# Nanobody substitutions against a sulfhydryl oxidase

The starting design is a nanobody (VHH) that sits against a helical patch and an adjoining loop of a sulfhydryl oxidase from Protostomia. Every structure and binding effect described here is a computer prediction, with nothing measured.

Target sequence: MFVGTIGITGCPLDKLSLGRATWSLLHTMAAYYPEKPTAQQQKEMAGFIKGLSTFYPCLPCAIDFRKNLVLNPPELGSRHELSGWLCLQHNLVNKKCHKPLFDCSRVLERWRYGWADGSCDLPGMD

Starting nanobody: QVQLQESGGGLVQPGGSLRLSCAASGRTSNIYGSSWFRQAPGKEREFVAVAFVDDGITFYADSVQGRFTVSRDDAKNTVYLQMNSLKPEDTAVYYCAIRKLDPLGRRVAYWGQGTQVTVSS

In silico complex, binder last:
């Protein structure tokens, strides 16, 4: 079940906070997508991405995402393909916002494994 | 909790090879990666190599790329570091680190005691 609870006294997310949460979810889902997905898993992921593009509550964001989906269809054939594809989509947004581009060769370090140098690791106890 | 025992260090001539081993015992569940670090006298500990459990993906520090190979034997809960074409600058204490996920999904590292590698002519 979902274990990361949001406090009951929180407020509605603004556009930036929702965007960060959404990218975090998408990248994490892609990083845990199967390396050899079945046809059904590919169909379900395609449906999820299309649904997101339809219902995302920032209308200009959703319109832009739908345009990008037409120009650059999702790469659903493996974990590495989907993760890389999503990273490239995120970089389209980064470029429009004048943010540094992410090195997509490191997308699985960022979202699945943690950085190779161990900088994401907490010290072990006992 | 997890216990780590490194072995295989020693003295070797430049151009030689060594193979380090790190055996994990005790609480070995939820290991997602195994890594090697090293620390030369007077320097900070630095990353050498990592092998992740899923997908068999490995990463190496630039200074050892092409010369060192990390591998895992899951049946023995053991990680290895094959070090070829050794140079004097590879002289260091080499540490094994096991990377585990805790129940909240946080990434946690547990460290061995280290094994000395000395490369000198």
């Amino acid at each position: 079940m979902f274990v990361g609870t949001i406090g009951i006294t929180g407020c509605p997310l603004d556009k930036l906070s929702l965007g960060r949460a959404t990218w975090s979810l998408l990248h994490t889902m892609a990083a845990y997508y199967p390396e050899k997905p079945t046809a059904q898993q590919q169909k379900e992921m395609a449906g999820f991405i299309k649904g997101l593009s339809t219902f995302y509550p920032c209308l200009p964001c959703a319109i832009d995402f739908r345009k990008n989906l037409v120009l650059n269809p999702p790469e659903l054939g493996s974990r590495h393909e989907l993760s890389g594809w999503l990273c490239l989509q995120h970089n389209l947004v980064n470029k429009k916002c004048h943010k540094p581009l992410f090195d997509c060769s490191r997308v699985l370090e960022r979202w699945r494994y943690g950085w190779a140098d161990g900088s994401c690791d907490l010290p072990g106890m006992d | 909790q997890v216990q780590l025992q490194e072995s295989g260090g020693g003295l070797v001539q430049p151009g030689g090879s060594l193979r380090l081993s790190c055996a994990a015992s005790g609480r070995t569940s939820n290991i997602y990666g195994s890594s090697w670090f090293r620390q030369a006298p007077g320097k900070e500990r630095e990353f050498v190599a990592v092998a992740f459990v899923d997908d068999g993906i490995t990463f190496y520090a630039d200074s050892v790329q092409g010369r060192f190979t990390v591998s895992r034997d899951d049946a023995k809960n053991t990680v290895y570091l094959q070090m070829n074409s050794l140079k004097p600058e590879d002289t260091a204490v080499y540490y094994c680190a096991i990377r585990k996920l805790d129940p909240l999904g946080r990434r946690v590292a547990y460290w061995g005691q280290g094994t000395q590698v000395t490369v000198s002519s």

Numbering runs sequentially along each chain, without an antibody scheme. The binder's CDR2 faces the helices, with Asp54 and Asp55 pairing with target Arg112 and Arg79, and Phe52 resting against target Tyr113. CDR3 follows the target's loop from Trp115 to Gly124. Framework Phe37 and Phe47 also touch that loop, as does Tyr32 of CDR1.

## p.Tyr32Phe

Would the binder bind better or worse after p.Tyr32Phe? Better, by prediction.

Removing the hydroxyl costs this CDR1 residue its hydrogen bond to target Asp121, and the ring now lies against target Tyr113, which binder Ile57 stops touching. A nonpolar contact with that aromatic ring seems to suit the position better. The substitution is carried forward.

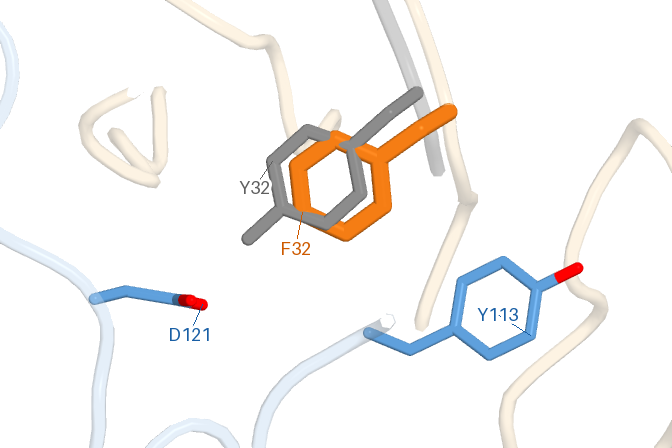
Binder p.Tyr32Phe is shown with target Tyr113 and Asp121, with the old side chain gray, the new one orange and target residues blue. Dashes in these pictures mark polar contacts in a single prediction; the text goes by what most predictions agree on, which may be fewer bonds.

## p.Phe32Leu/p.Val53Ile/p.Asp54Glu

What happens to binding in the p.Phe32Leu/p.Val53Ile/p.Asp54Glu variant? It is predicted to go up.

Binder Leu32 keeps the contact with target Tyr113, while position 53 still has no steady partner. Binder Glu54, a carbon longer than aspartate, forms salt bridges with both target Arg79 and Arg112, and its backbone hydrogen-bonds to target Tyr113. That reach may explain the gain, though no substitution is tested alone. All three are kept.

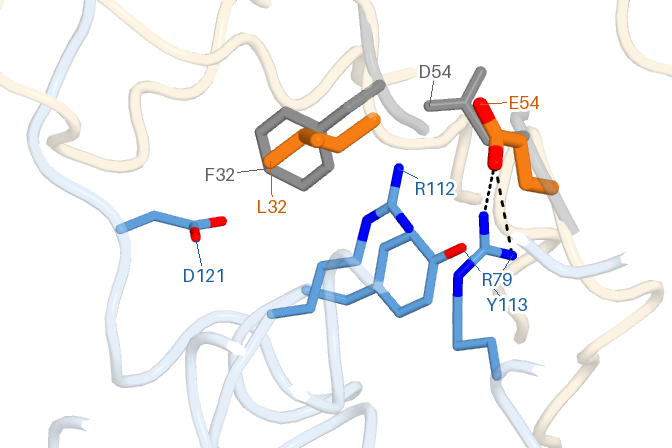
Binder p.Asp54Glu and p.Phe32Leu appear with target Arg79, Arg112 and Tyr113.

## p.Ser29Phe

In which direction does p.Ser29Phe push binding? Nowhere; predicted binding stays about level.

Neither serine nor phenylalanine at this CDR1 position touches the target steadily, so the ring apparently adds little. The best design so far stands.

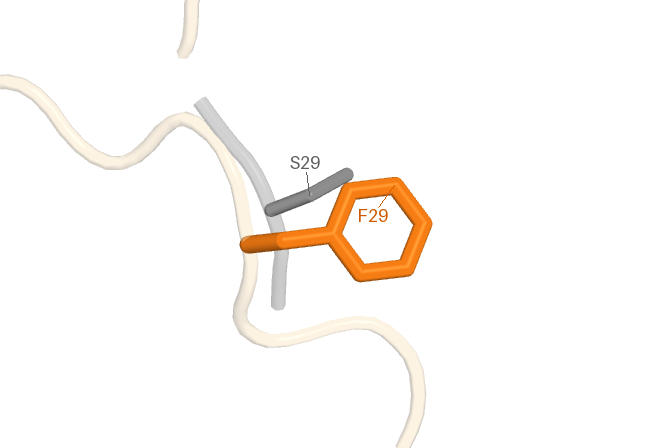
Binder p.Ser29Phe is shown with no target residue near enough to draw.

## p.Arg107Met

Does p.Arg107Met improve or worsen binding to the target? It greatly worsens predicted binding.

Arg107 in CDR3 hydrogen-bonds to target Tyr32 and the backbone of target Arg112. Methionine is long but lacks arginine's hydrogen-bond donors, which may be why the variant cannot be placed reliably on the target. Arginine stays.

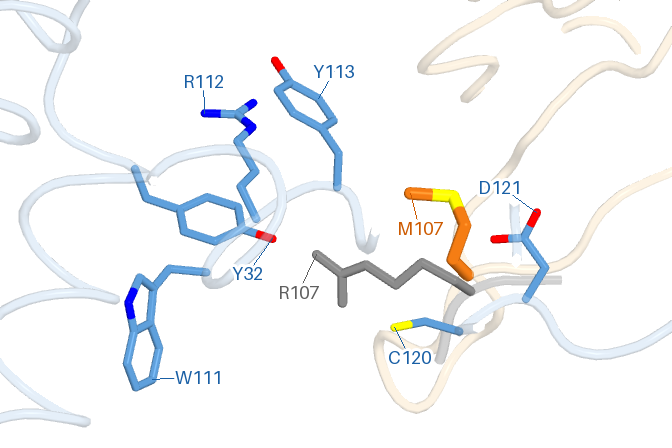
Binder p.Arg107Met appears among target Tyr32, Arg112, Tyr113 and Asp121.

## p.Tyr110Phe

Which way would you expect p.Tyr110Phe to shift affinity? Neither way; computed affinity is about unchanged.

Either ring at this CDR3 position rests against target Gly124, suggesting that the hydroxyl is dispensable. Binder Glu54 loses its backbone hydrogen bond to target Tyr113 without evident cost. The substitution is not kept.

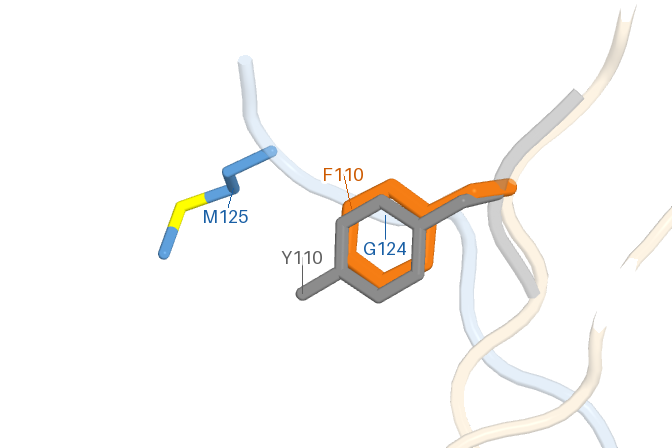
Binder p.Tyr110Phe is drawn beside target Gly124 and Met125.

## p.Phe52Ser/p.Asp55Val/p.Ile57Thr

Would binding be better or worse after p.Phe52Ser/p.Asp55Val/p.Ile57Thr? Far worse, according to the prediction.

In the best design so far, Phe52 touches target Glu109 and Tyr113, Asp55 pairs with target Arg79, and Ile57 meets target Leu108. The variant has no dependable modelled complex and is dropped. Losing a ring, a charge and some nonpolar surface together probably strips too much from CDR2.

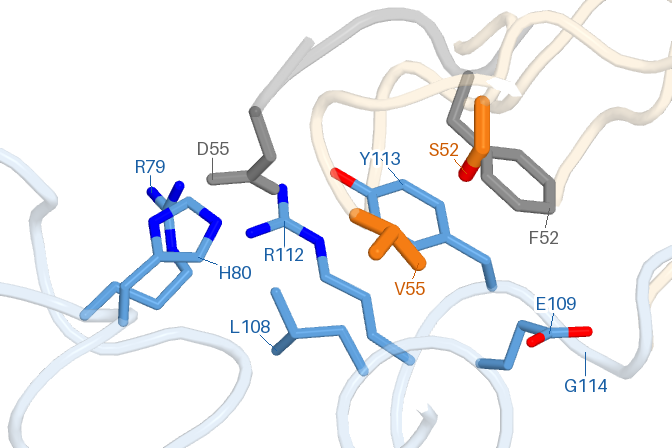
Binder p.Asp55Val and p.Phe52Ser are overlaid on the earlier design's pose, near target Arg79, Glu109 and Tyr113.

## p.Glu54Arg/p.Asp55Phe/p.Val108Ala

What happens to binding with p.Glu54Arg/p.Asp55Phe/p.Val108Ala? It is expected to fall steeply.

Both CDR2 acids disappear, and a positive charge arrives where it could repel target Arg79 and Arg112. Alanine also shortens the CDR3 side chain that touches target Leu122. No trustworthy arrangement emerges, so these causes remain inferences, and the variant is set aside.

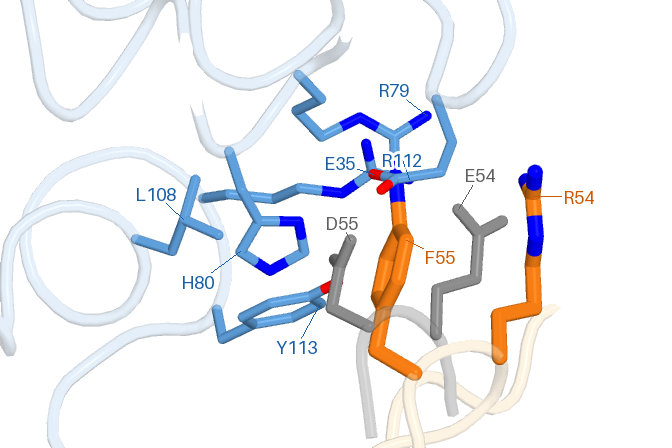
Binder p.Asp55Phe and p.Glu54Arg appear with target Glu35, Arg79 and Arg112.

## p.Phe52Tyr/p.Ile53Val/p.Pro103Gly

In which direction does p.Phe52Tyr/p.Ile53Val/p.Pro103Gly push binding? Sharply downward, as modelled.

Binder Tyr52 keeps the ring's contacts and adds hydrogen bonds to target Glu109 and the backbone of target Gly114. Binder positions 53 and 103 have no steady contact before or after. Elsewhere, some contacts form and others vanish, so they do not readily explain the drop. Burying a hydroxyl may be costly, or glycine may loosen CDR3. None is kept.

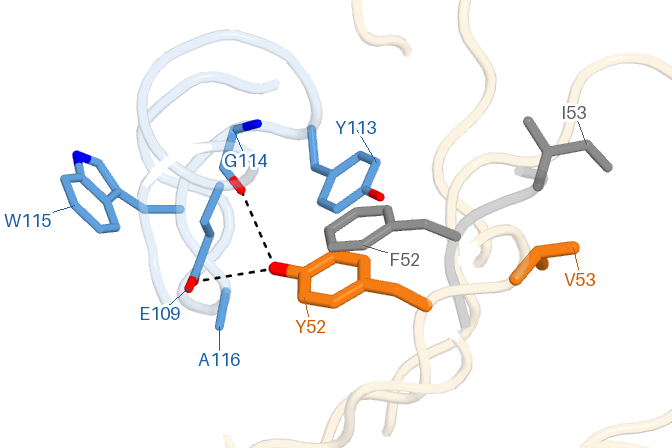
Binder p.Phe52Tyr and p.Ile53Val are shown with target Glu109, Tyr113 and Gly114.

## p.Glu54Arg/p.Asp55Phe/p.Ala109Val

Can you tell whether p.Glu54Arg/p.Asp55Phe/p.Ala109Val improves or worsens binding? It worsens computed binding by a wide margin.

The salt bridges to target Arg79 and Arg112 are gone: binder Arg54 finds no steady partner, and Phe55 touches only target Glu35. Binder Val109 preserves alanine's contacts with the target loop, which points toward CDR2 as the likelier cause. The variant is discarded.

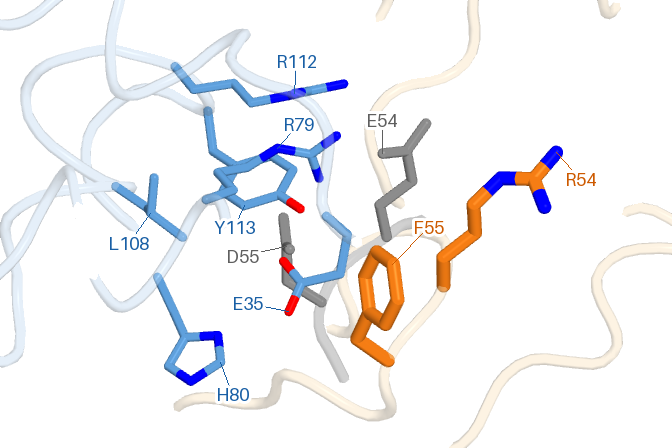
Binder p.Asp55Phe and p.Glu54Arg are drawn near target Glu35, Arg79, Arg112 and Tyr113.

## p.Ala109Tyr

Which way does p.Ala109Tyr shift affinity? Downward; predicted affinity drops heavily.

Ala109 in CDR3 lies against target Asp121 while its backbone hydrogen-bonds to those of target Leu122 and Gly124. With tyrosine, the binder has no convincing placement. Such closely paired backbones probably leave too little room for a large ring, and alanine stays.

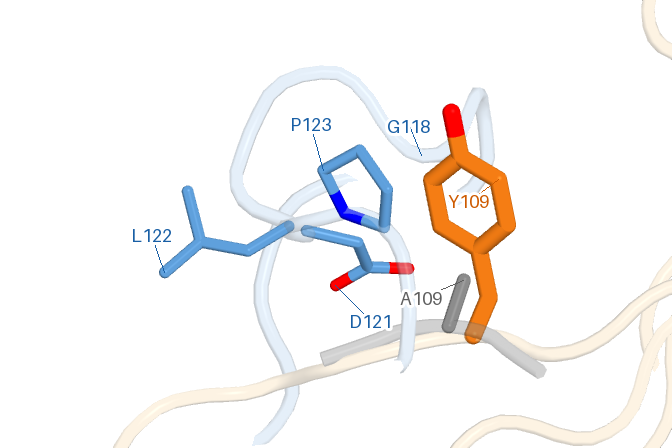
Binder p.Ala109Tyr appears with target Gly118, Asp121, Leu122 and Pro123.

## p.Val50Thr/p.Phe52His/p.Asp55Tyr

Would the binder do better or worse after p.Val50Thr/p.Phe52His/p.Asp55Tyr? Its predicted binding is much worse.

Binder Thr50 still touches target Ala116 and adds a hydrogen bond to its backbone. Binder His52 keeps target Tyr113 but loses Glu109, and binder Tyr55 offers target Arg79 a hydrogen bond in place of a salt bridge. Greater polarity at 50 and 52 may hurt, though the effects cannot be separated. None is carried forward.

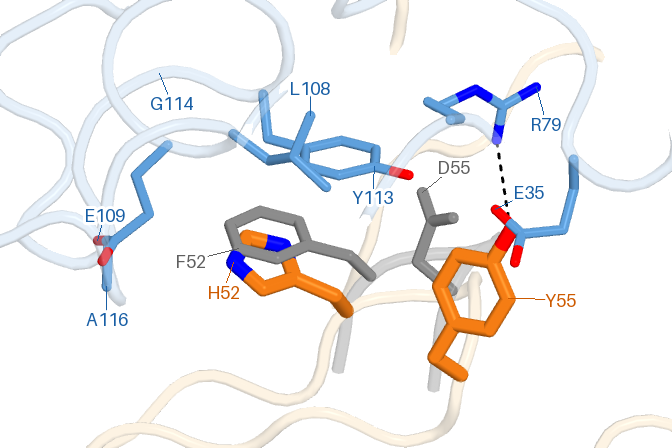
Binder p.Asp55Tyr and p.Phe52His are shown with target Arg79, Glu109 and Tyr113.

## p.Leu32Ala

What happens to binding in the p.Leu32Ala variant? It goes down steeply in the prediction.

Alanine no longer reaches target Tyr113, and CDR2 loses some contacts too, including that of Phe52 with target Glu109. Together with the tyrosine and phenylalanine results, this suggests that binder position 32 needs nonpolar bulk. Leucine remains.

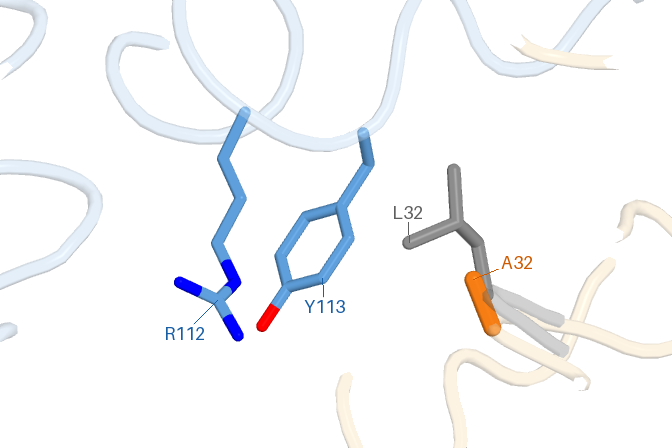
Binder p.Leu32Ala is drawn beside target Arg112 and Tyr113.

## p.Arg107Ser

In which direction does p.Arg107Ser push binding? Far downward, by computation.

Binder Ser107 retains the backbone pairing with target Leu122 and hydrogen-bonds to target Asp121, but the bonds to target Tyr32 and Arg112 vanish. Since methionine also fares badly, the site seems to require both length and hydrogen-bond donors. Arginine is retained.

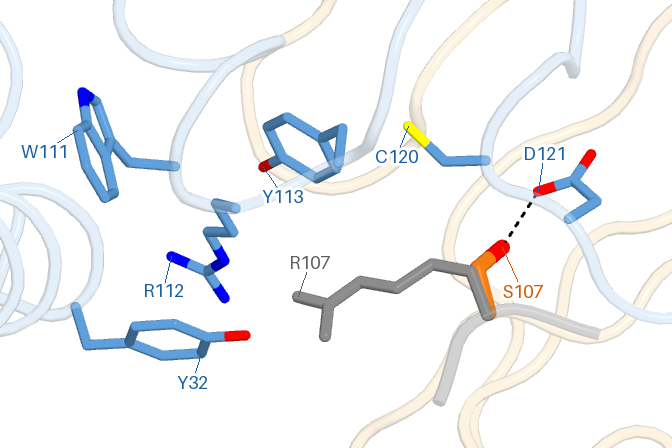
Binder p.Arg107Ser appears among target Tyr32, Arg112 and Asp121.

## p.Ser29Phe/p.Ile57Leu/p.Phe59Ile

Does p.Ser29Phe/p.Ile57Leu/p.Phe59Ile improve or worsen binding? It improves predicted binding.

In CDR2, Ile59 touches target Glu109 and Ala116 as phenylalanine does, while position 57 trades its contact with target Leu108 for a glancing one with Tyr113. Binder Phe29 has no steady partner, and Phe52 loses target Glu109. These contacts do not explain the gain. Because p.Ser29Phe alone looks neutral, a subtler fit in CDR2 is plausible. All three join the best design so far.

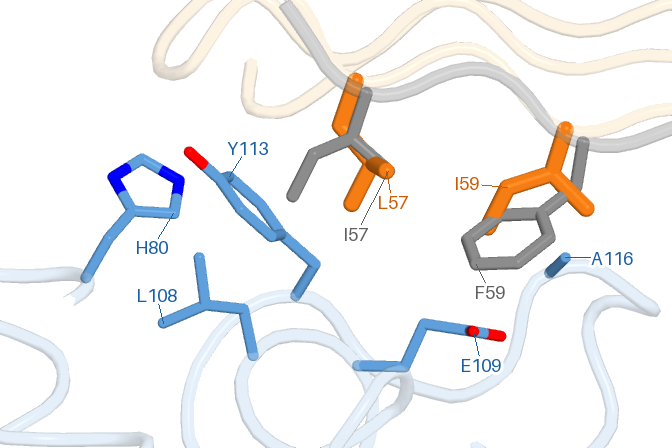
Binder p.Phe59Ile and p.Ile57Leu are shown with target Leu108, Glu109, Tyr113 and Ala116.

## p.Asp55His

Which way would you expect p.Asp55His to shift affinity? Neither way; modelled affinity is similar.

Binder position 55 loses its steady contacts, including the salt bridge to target Arg79, but no longer holds a negative charge near target Glu35. Meanwhile, binder Glu54 gives up target Arg112 and hydrogen-bonds to target His80, and binder Ile53 reaches target Tyr113. Gains and losses may cancel. Aspartate stays.

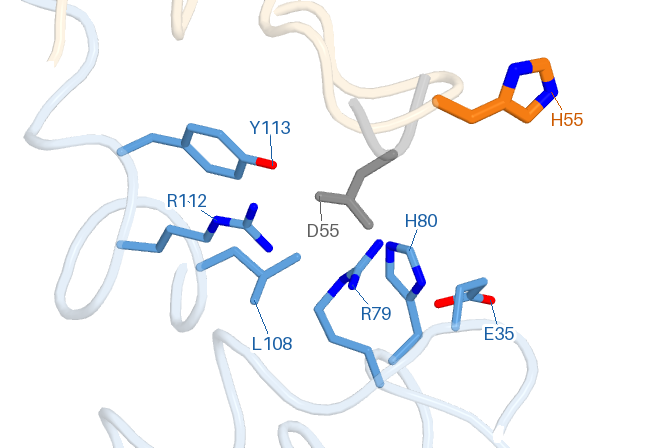
Binder p.Asp55His appears with target Glu35, Arg79, His80 and Tyr113.

## p.Ile59Arg

Would binding be better or worse after p.Ile59Arg? Neither; it is predicted to be similar.

Binder Arg59 keeps isoleucine's contacts, adding a salt bridge to target Glu109 and a hydrogen bond to the backbone of target Ser105. It also approaches the target's Arg106, whose like charge may offset the benefit. Isoleucine is retained.

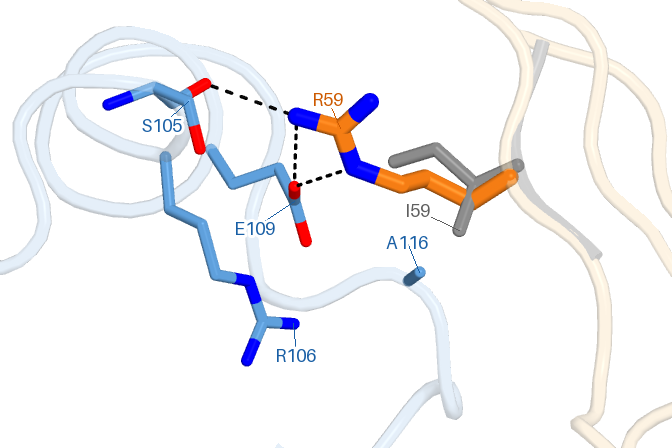
Binder p.Ile59Arg is drawn with target Ser105, Arg106, Glu109 and Ala116.

## p.Phe52Gly/p.Glu54Gly/p.Ile59Leu

What happens to binding with p.Phe52Gly/p.Glu54Gly/p.Ile59Leu? It is expected to drop greatly.

The glycines remove the ring against target Tyr113 and the acid bridging target Arg79 and Arg112, and they may make CDR2 too flexible. Leucine is a milder change beside target Glu109 and Ala116, but the modelled complex is too uncertain to show new contacts. The variant is dropped.

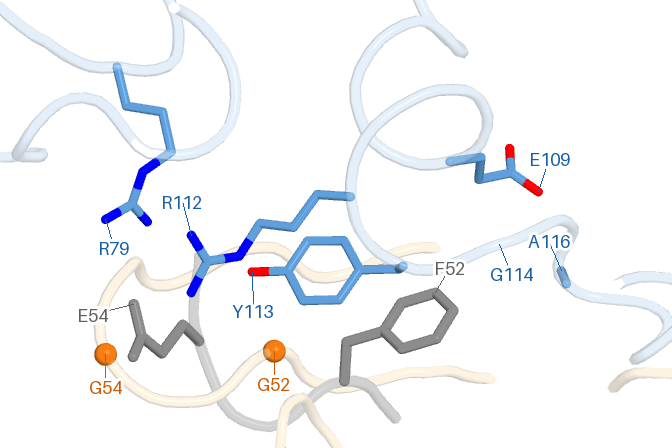
Binder p.Glu54Gly and p.Phe52Gly appear with target Arg79, Arg112 and Tyr113.

## p.Val50Met/p.Arg99Thr/p.Val108Thr

In which direction does p.Val50Met/p.Arg99Thr/p.Val108Thr push binding? Strongly downward, in the prediction.

Arg99 in CDR3 pairs with target Asp121 and hydrogen-bonds to the target backbone from Tyr113 to Trp115, a network that short, neutral threonine is unlikely to replace. Binder Met50 may also crowd target Ala116, and Thr108 brings a hydroxyl toward target Leu122. The variant finds no reliable placement, and no single substitution can be blamed. None is kept.

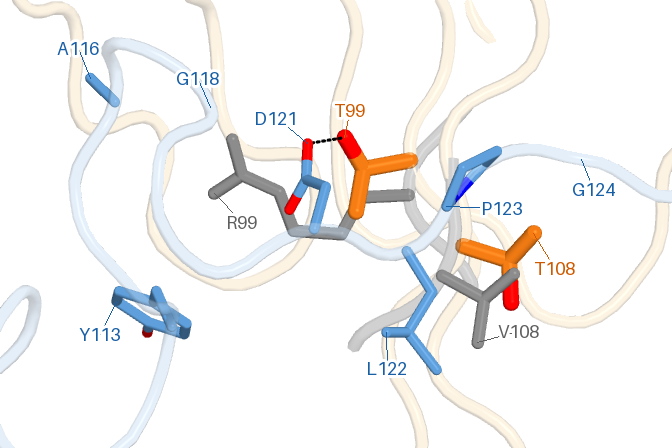
Binder p.Arg99Thr and p.Val108Thr are shown with target Tyr113, Asp121 and Leu122.

## The resulting design

The best design overall carries p.Ser29Phe/p.Tyr32Leu/p.Val53Ile/p.Asp54Glu/p.Ile57Leu/p.Phe59Ile. It is predicted to bind far better than the starting design, and its interface is modelled with confidence.

Final sequence: QVQLQESGGGLVQPGGSLRLSCAASGRTFNILGSSWFRQAPGKEREFVAVAFIEDGLTIYADSVQGRFTVSRDDAKNTVYLQMNSLKPEDTAVYYCAIRKLDPLGRRVAYWGQGTQVTVSS

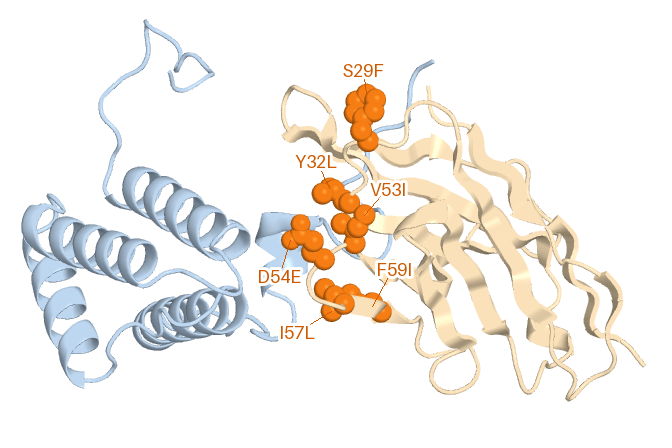
The whole final complex shows the target in pale blue and the binder in pale orange, with side chains that differ from the start as orange spheres.

## What this target wants from a binder

Around target Tyr113, the predictions favor sizeable nonpolar side chains, namely binder Leu32 and Phe52. Facing target Arg79 and Arg112, they favor a long acid, Glu54. The evidence for positions 52 and 54 comes only from combined substitutions. Binder Val50, Ile59 and the framework phenylalanines supply further nonpolar contact around target Ala116 and Asp117.

In CDR3, the predictions favor long hydrogen-bond donors that reach the target's backbone: clearly Arg107, and probably Arg99. They also favor a small residue at binder position 109, where the two backbones pair. There is more freedom at binder positions 29, 55, 59 and 110, each of which tolerates the single substitution tried there.

The changes to avoid, on these predictions, are shrinking binder position 32 to alanine, replacing Arg107, putting a large ring at 109, and probably removing both CDR2 acids or making position 52 small or polar. An added hydrogen bond or salt bridge does not by itself ensure better predicted binding.